Reshaping a nanobody against the ATP synthase epsilon chain

The target is the ATP synthase epsilon chain from Kocuria, possibly just one domain of it: MADPLIVEVVEVDQSVWNGEARQVIVNTMEGEIGILAGHVPVAGVLQEGRVIIDPTSGSRVEGRVDGGIVTVDNNRVTIVADHFREGAAAQK

The starting binder is a nanobody: QVQLVESGGGLVQVGGSLRLSCVVSGSVSKIYLMGWYRQAPGKRREMVADIILDDRIIYAGSVKGRFTISRDNAKKTSYLQMNNVKPEDTGVYYCRLYSRRRYWGQGTQVTVSS

Backbone model:
Amino acid sequence: MADPLIVEVVEVDQSVWNGEARQVIVNTMEGEIGILAGHVPVAGVLQEGRVIIDPTSGSRVEGRVDGGIVTVDNNRVTIVADHFREGAAAQK
Amino acid sequence: QVQLVESGGGLVQVGGSLRLSCVVSGSVSKIYLMGWYRQAPGKRREMVADIILDDRIIYAGSVKGRFTISRDNAKKTSYLQMNNVKPEDTGVYYCRLYSRRRYWGQGTQVTVSS
């Protein structure tokens, strides 16, 4: 059984989402990336855009950020953003 | 407490050069990004240049080839070398830092004059 992603979304030094996930999808300045367990270490600058988290339990989280940074290291995914908004535009 | 202090802004003639500095004071955890943001009058703020973890560098298309970002880890300082400046480079330049949160400086005015 593969270890899941450990995800944290931080808004202004406060964790606003955390949990285990199968996948995180973010939109970086260099393109959209999908992050799965075992992803090589990476850091990326986030564009304004969607953030999608598929938790190991529960419904898909669809939100938006106004920019920020994403890092991946040893299955830990950290998103640091100015605003993280879950909204109708990200629902499906 | 963490503070970002910009310096080096001012007047510069079209085609000239200017070097901005940003010193980080205080204690921060892991730094994921150091960079520069700018805002021209009547426009949205935009990224200018970022140095990401492991020294990857990203430039905005409008400044690529003219501006160079660098850092001095010993001094906890980032630099923006602005060469061949154009009128559209006029604006307030903000130093930024991502750690477990985003930090901003207060900004330094750059004005490109003809």
């Amino acid at each position: 059984m593969a270890d899941p992603l450990i995800v944290e979304v931080v808004e202004v030094d406060q964790s606003v989402w955390n949990g285990e996930a199968r996948q995180v999808i973010v939109n970086t300045m260099e393109g959209e990336i999908g992050i799965l367990a075992g992803h090589v270490p990476v850091a990326g600058v986030l564009q304004e855009g969607r953030v999608i988290i598929d938790p190991t339990s529960g419904s898909r989280v669809e939100g938006r950020v106004d920019g920020g940074i994403v890092t991946v290291d040893n299955n830990r995914v950290t998103i640091v953003a100015d605003h993280f908004r879950e909204g109708a535009a990200a629902q499906k | 407490q963490v503070q970002l202090v910009e310096s080096g802004g001012g007047l510069v003639q079209v085609g000239g050069s200017l070097r901005l500095s940003c010193v980080v004071s205080g204690s921060v955890s892991k730094i994921y990004l150091m960079g520069w943001y700018r805002q021209a009058p009547g426009k949205r703020r935009e990224m200018v240049a970022d140095i990401i973890l492991d020294d990857r560098i990203i430039y905005a298309g409008s400044v690529k080839g003219r501006f160079t970002i660098s850092r001095d880890n010993a001094k906890k300082t980032s630099y923006l070398q602005m060469n061949n400046v154009k009128p559209e480079d006029t604006g307030v330049y903000y130093c930024r830092l991502y750690s477990r949160r985003r930090y901003w400086g207060q900004g330094t005015q750059v004005t490109v004059s003809s």

The site is a largely nonpolar strand surface, including the target's Val45, Ile69 and Val80, bordered by acidic residues such as Glu8, Glu30 and Asp82. Both chains are numbered sequentially, without antibody conventions. All structures and binding outcomes here are predictions, with no measurements behind them. Every mutation is in the binder and is made on the current lead, initially the starting design.

Problem: Tyr98, in CDR3, rests against the target's Gly68 and Ile69. What happens on changing tyrosine 98 to aspartate?

Solution: Predicted affinity is lower, and the variant has no reliable placement. A small charged group probably covers this nonpolar patch poorly.

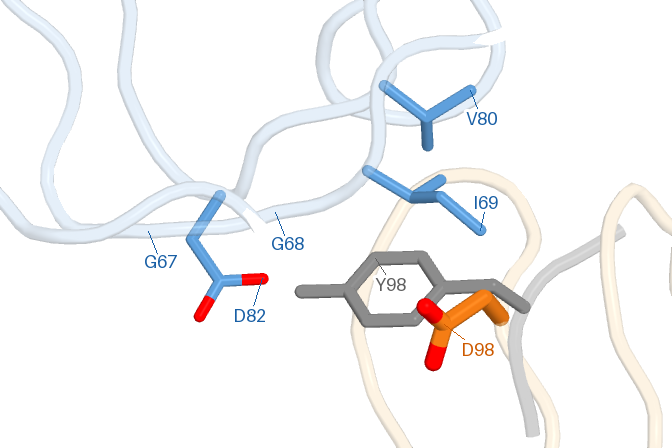
Tyrosine 98 to aspartate near the target's Gly68, Ile69 and Asp82, with the old side chain gray, the new one orange and target residues blue. The close-ups each come from a single predicted structure, whose polar contacts are dashed; only those that persist from model to model count as bonds in the text.

Problem: Tyr32 in CDR1 contacts the target's Ile69 and Thr71, while Ile58 in CDR2 grazes its Val45. What if we change tyrosine 32 to leucine and isoleucine 58 to leucine?

Solution: The modelled interaction gets much stronger, making this the current lead. Leu32 keeps the same partners, Leu58 settles against the target's Glu30 and Val45, and the binder's Tyr98 now reaches Asp82. The fit may be closer, but neither mutation can be credited alone.

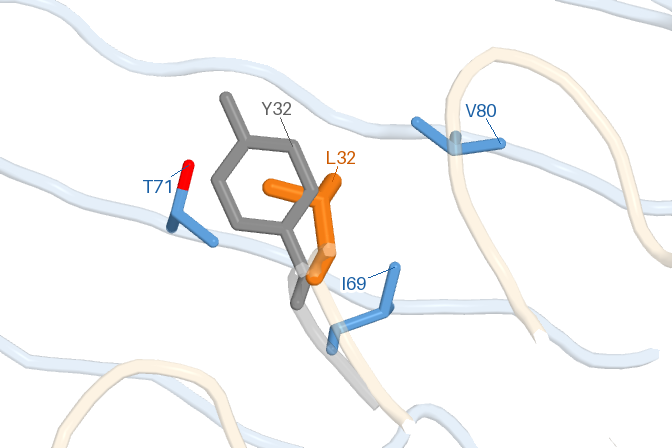
Tyrosine 32 to leucine beside the target's Ile69, Thr71 and Val80.

Problem: Tyr98 now also hydrogen-bonds to the target's Asp82, and Arg101 in CDR3 touches its Val12. How do tyrosine 98 to lysine and arginine 101 to leucine fare together?

Solution: Predicted affinity is far lower, with no dependable pose. Losing the ring is a plausible cause, though either mutation could contribute.

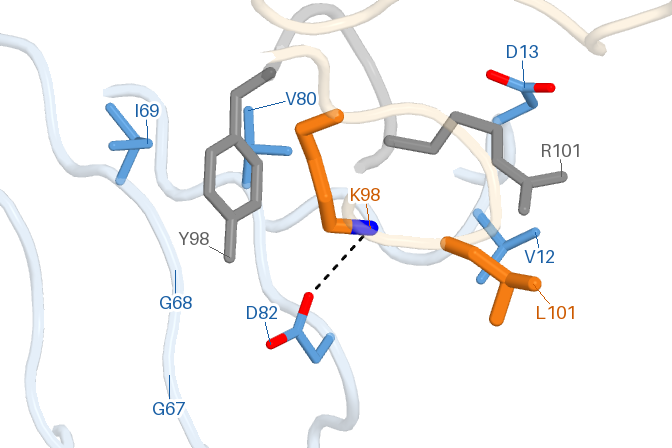
Tyrosine 98 to lysine and arginine 101 to leucine, with the target's Val12, Ile69 and Asp82.

Problem: Tyr98 lies against the target's Gly68, Ile69 and acidic Asp82. What does tyrosine 98 to arginine do alone?

Solution: The modelled interaction gets much weaker, and the placement is uncertain. A complementary charge apparently cannot replace the ring's packing.

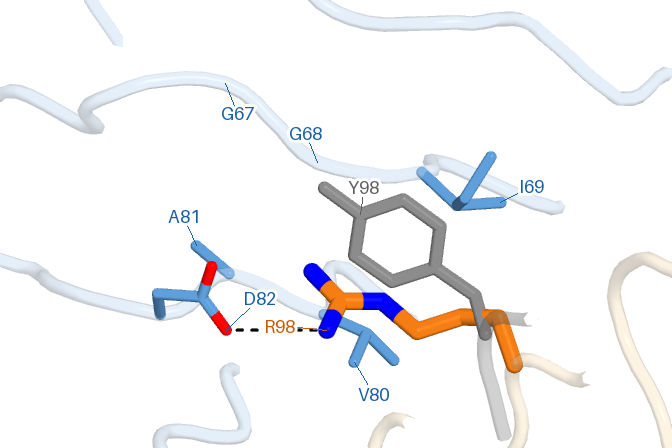
Tyrosine 98 to arginine near the target's Gly68, Ile69 and Asp82.

Problem: Ile52 in CDR2 contacts the target's Ala43 and Val45. What follows from isoleucine 52 to valine, one carbon smaller?

Solution: Predicted affinity is much lower. In an altered pose, Val52 only brushes the target's Ile69 and Thr71, suggesting that this position needs reach.

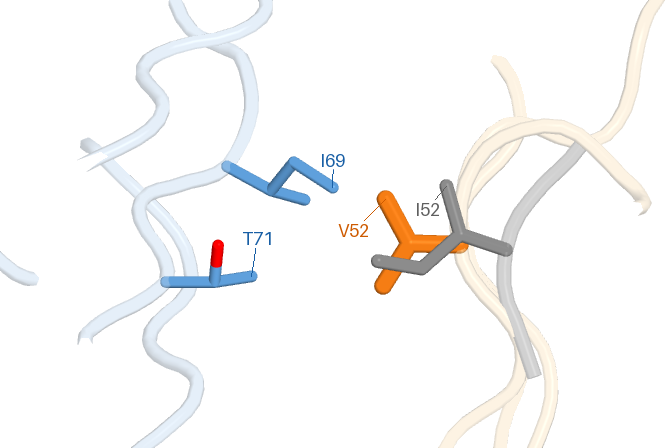
Isoleucine 52 to valine by the target's Ile69 and Thr71, with the old binder superimposed on the new pose.

Problem: Asp54 in CDR2 has no consistent partner on the target. What about aspartate 54 to phenylalanine?

Solution: The modelled interaction gets stronger, and this variant becomes the current lead. Phe54 lies against the target's Pro41, Val42, Ala43 and Asp73, probably burying surface that aspartate left unused.

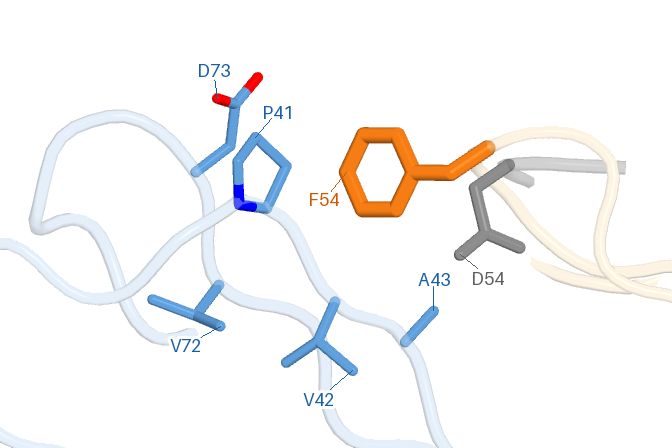
Aspartate 54 to phenylalanine beside the target's Pro41, Val42, Ala43 and Asp73.

Problem: Arg56 in CDR2 forms a salt bridge with the target's Glu30 and hydrogen-bonds to its Ala43 backbone. Ser99 in CDR3 skims the target's Val80. What comes of arginine 56 to glutamate with serine 99 to phenylalanine?

Solution: Predicted affinity is far lower, and no trustworthy pose emerges. Glutamate would be expected to repel Glu30, but crowding by Phe99 is also possible.

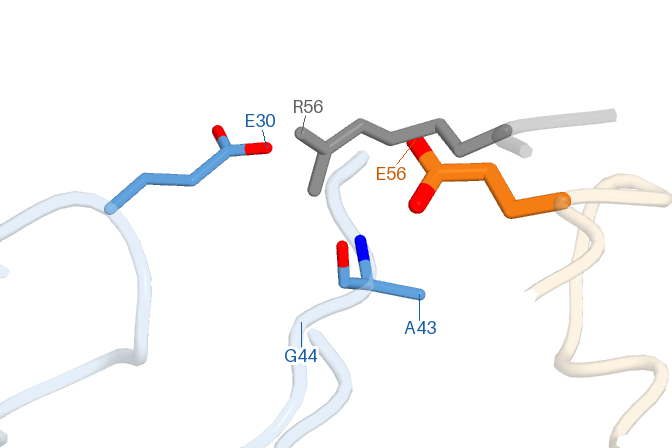
Arginine 56 to glutamate near the target's Glu30, Ala43 and Gly44.

Problem: Arg102 in CDR3 leans on the target's Asp82 and forms a salt bridge with it. What is the effect of arginine 102 to alanine?

Solution: The modelled interaction gets far weaker, leaving the docking uncertain. Alanine has neither charge nor reach, so this pairing appears to be an anchor.

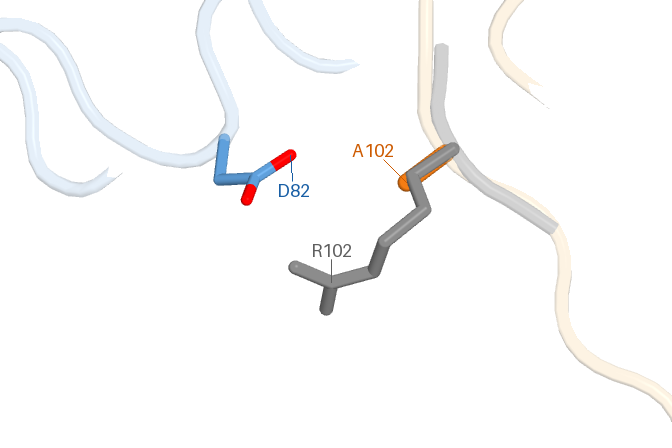
Arginine 102 to alanine by the target's Asp82, with the variant superimposed on the earlier pose.

Problem: Leu58 touches the target's Glu30, and Arg102 pairs with its Asp82. Suppose we change leucine 58 to valine and arginine 102 to serine?

Solution: Again predicted affinity is much lower, without a reliable pose. Losing the salt bridge could suffice, so we learn little about Val58.

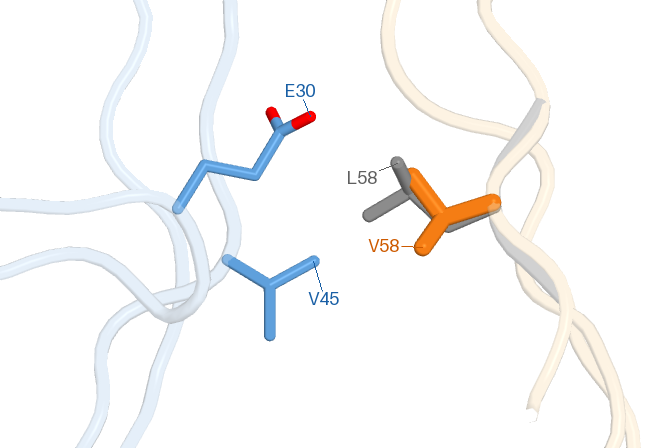
Leucine 58 to valine near the target's Glu30 and Val45, with the variant superimposed on the earlier pose.

Problem: Arg100 in CDR3 forms salt bridges with the target's Glu8 and Asp13, contacts its Val10, and shares a backbone hydrogen bond with Asp13. How does arginine 100 to serine fare?

Solution: A much weaker modelled interaction results, with no settled placement. Serine could keep a backbone bond, so the likely loss is the long, positive side chain.

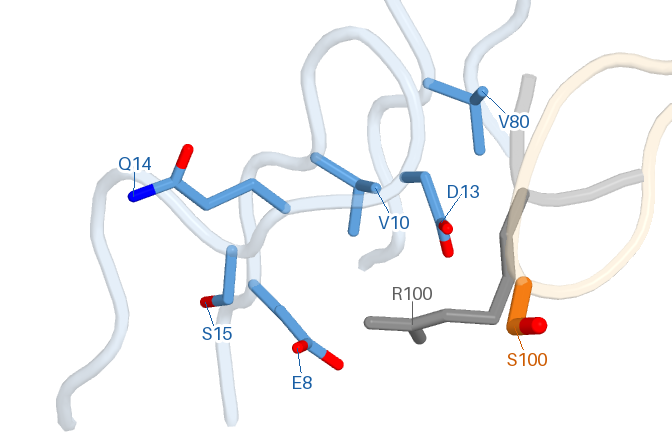
Arginine 100 to serine among the target's Glu8, Val10 and Asp13.

Problem: Leu53 in CDR2 rests on the target's Thr71. What happens with leucine 53 to phenylalanine?

Solution: Predicted affinity is lower. Phe53 only grazes the target's Ala43 and Thr71, perhaps because the rigid ring fits less snugly.

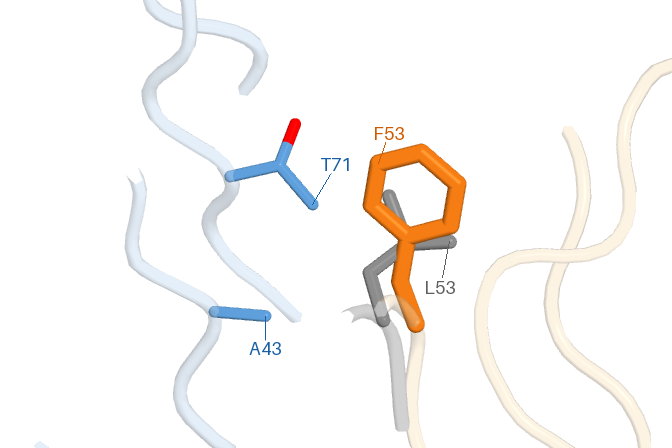
Leucine 53 to phenylalanine near the target's Ala43 and Thr71.

Problem: In the current lead, Tyr98 covers the target's Gly68, Ile69, Val80 and Asp82, hydrogen-bonding to the last. What about tyrosine 98 to asparagine?

Solution: The modelled interaction gets much weaker. Asn98 retains only Ile69, and although the binder's Leu32 gains Val80, its Arg102 stops packing against Asp82. The ring may both cover the patch and support neighbouring contacts.

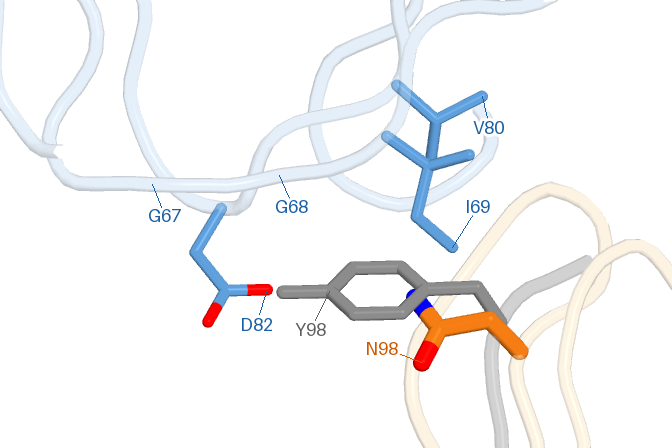
Tyrosine 98 to asparagine with the target's Gly68, Ile69, Val80 and Asp82.

Problem: Phe54 spans the target's Pro41 to Ala43 and Asp73, while Tyr98 links its Ile69 patch to Asp82. What if we combine phenylalanine 54 to aspartate with tyrosine 98 to tryptophan?

Solution: Predicted affinity is far lower. Asp54 hardly reaches the target's Ala43. Trp98 covers Gly68, Ile69, Val80 and Ala81 but lacks the Asp82 hydrogen bond. The binder's Arg101 gains the target's Asp13, while Arg102 loses its packing on Asp82. Both mutations may cost something, since one undoes an earlier gain and the other removes the hydroxyl.

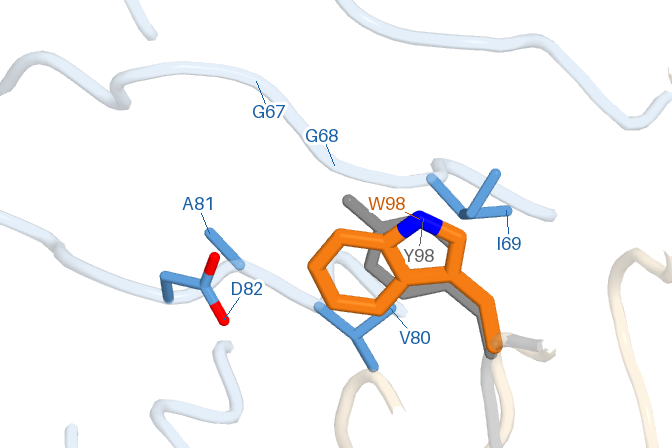
Tyrosine 98 to tryptophan with the target's Gly68, Ile69, Val80, Ala81 and Asp82.

Problem: Ile52 now contacts the target's Ala43, Val45 and Ile69. What does isoleucine 52 to methionine do?

Solution: Predicted affinity is higher, giving a new current lead. Met52 keeps those partners and adds the target's Gly44, although Phe54 gives up Ala43. A longer, flexible chain probably follows this surface more closely, consistent with the valine result.

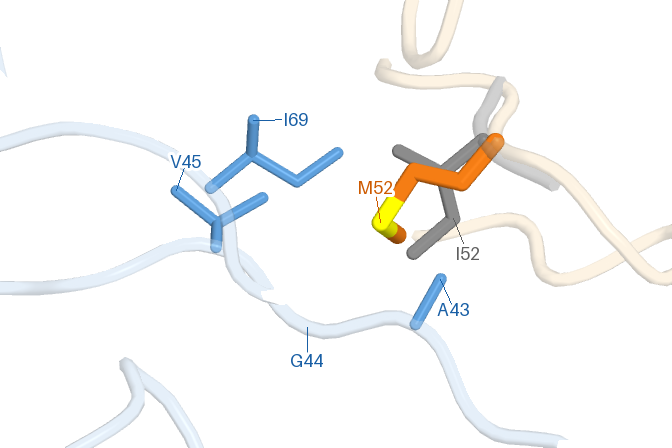
Isoleucine 52 to methionine against the target's Ala43, Gly44, Val45 and Ile69.

Problem: Phe54 still touches the target's Pro41, Val42 and Asp73. What follows from phenylalanine 54 to glycine?

Solution: The modelled interaction gets weaker. Gly54 makes no lasting contact, suggesting that the ring itself helps, beyond simply removing aspartate's charge.

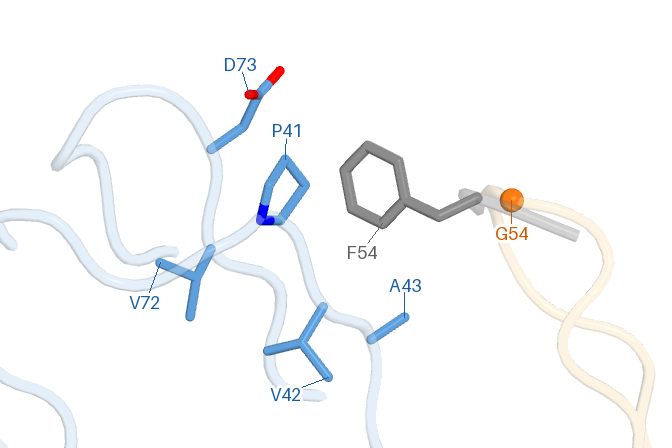
Phenylalanine 54 to glycine near the target's Pro41, Val42 and Asp73.

Problem: With Phe54 on that same patch and Arg102 paired with the target's Asp82, how do phenylalanine 54 to isoleucine and arginine 102 to asparagine fare?

Solution: Predicted affinity is much lower, and the pose is unreliable. The missing salt bridge could again explain this, leaving Ile54 unjudged.

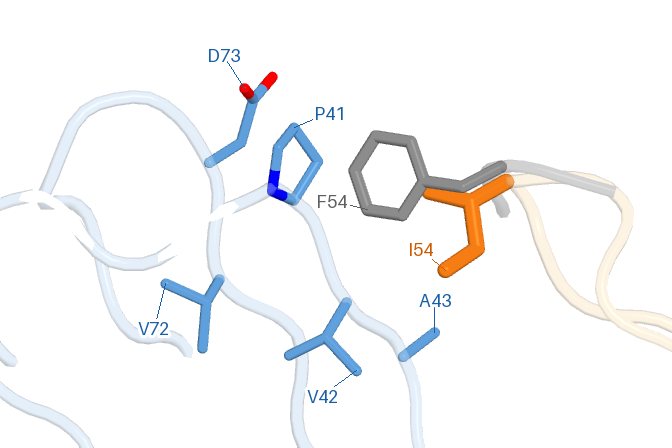
Phenylalanine 54 to isoleucine near the target's Pro41, Val42 and Asp73, with the variant superimposed on the earlier pose.

Problem: Phe54 meets the target's Pro41, Val42 and Asp73. What does adding a hydroxyl, phenylalanine 54 to tyrosine, do?

Solution: Predicted affinity is essentially unchanged, so the current lead stays. Tyr54 keeps these contacts and adds the target's Ala43. The shared ring seems to be what counts.

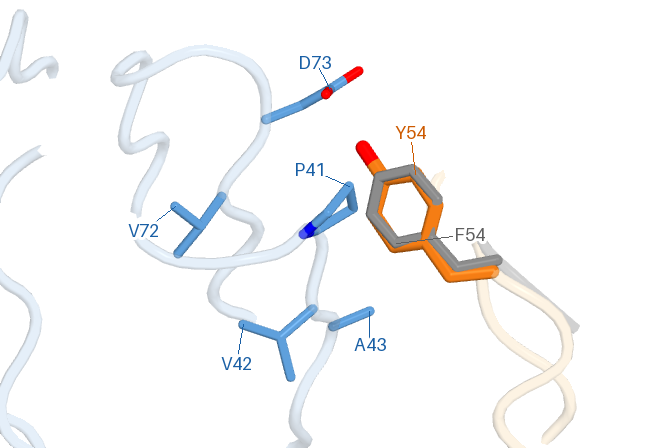
Phenylalanine 54 to tyrosine beside the target's Pro41, Val42, Ala43 and Asp73.

The best design carries Leu32, Met52, Phe54 and Leu58, with a confidently modelled interface and far higher predicted affinity than the start: QVQLVESGGGLVQVGGSLRLSCVVSGSVSKILLMGWYRQAPGKRREMVADIMLFDRILYAGSVKGRFTISRDNAKKTSYLQMNNVKPEDTGVYYCRLYSRRRYWGQGTQVTVSS

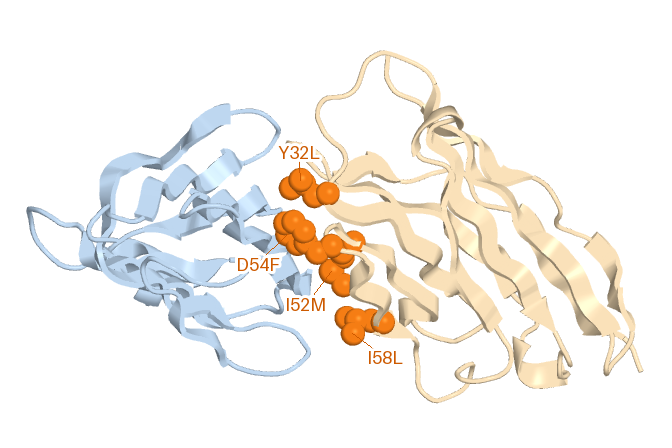
The final complex, with the target pale blue, the binder pale orange and the changed side chains as orange spheres.

What does this target want? The predictions favor nonpolar packing flanked by positive charge. On the binder, that means a long hydrophobic residue at 52 over the target's Ala43 to Val45, and phenylalanine or tyrosine at 54 by its Pro41. They favor leucines at 32 and 58, tested only as a pair, and Tyr98, whose ring covers the target's Ile69 while its hydroxyl can bond to Asp82. Arg100 and Arg102 should keep facing the target's Glu8, Asp13 and Asp82. Arg56 probably belongs opposite its Glu30, though it was never changed alone.

The predictions argue against shortening position 52, removing the ring at 54, putting phenylalanine at 53, replacing Tyr98 with a charged or small polar residue, and trading Arg100 or Arg102 for a short, neutral side chain.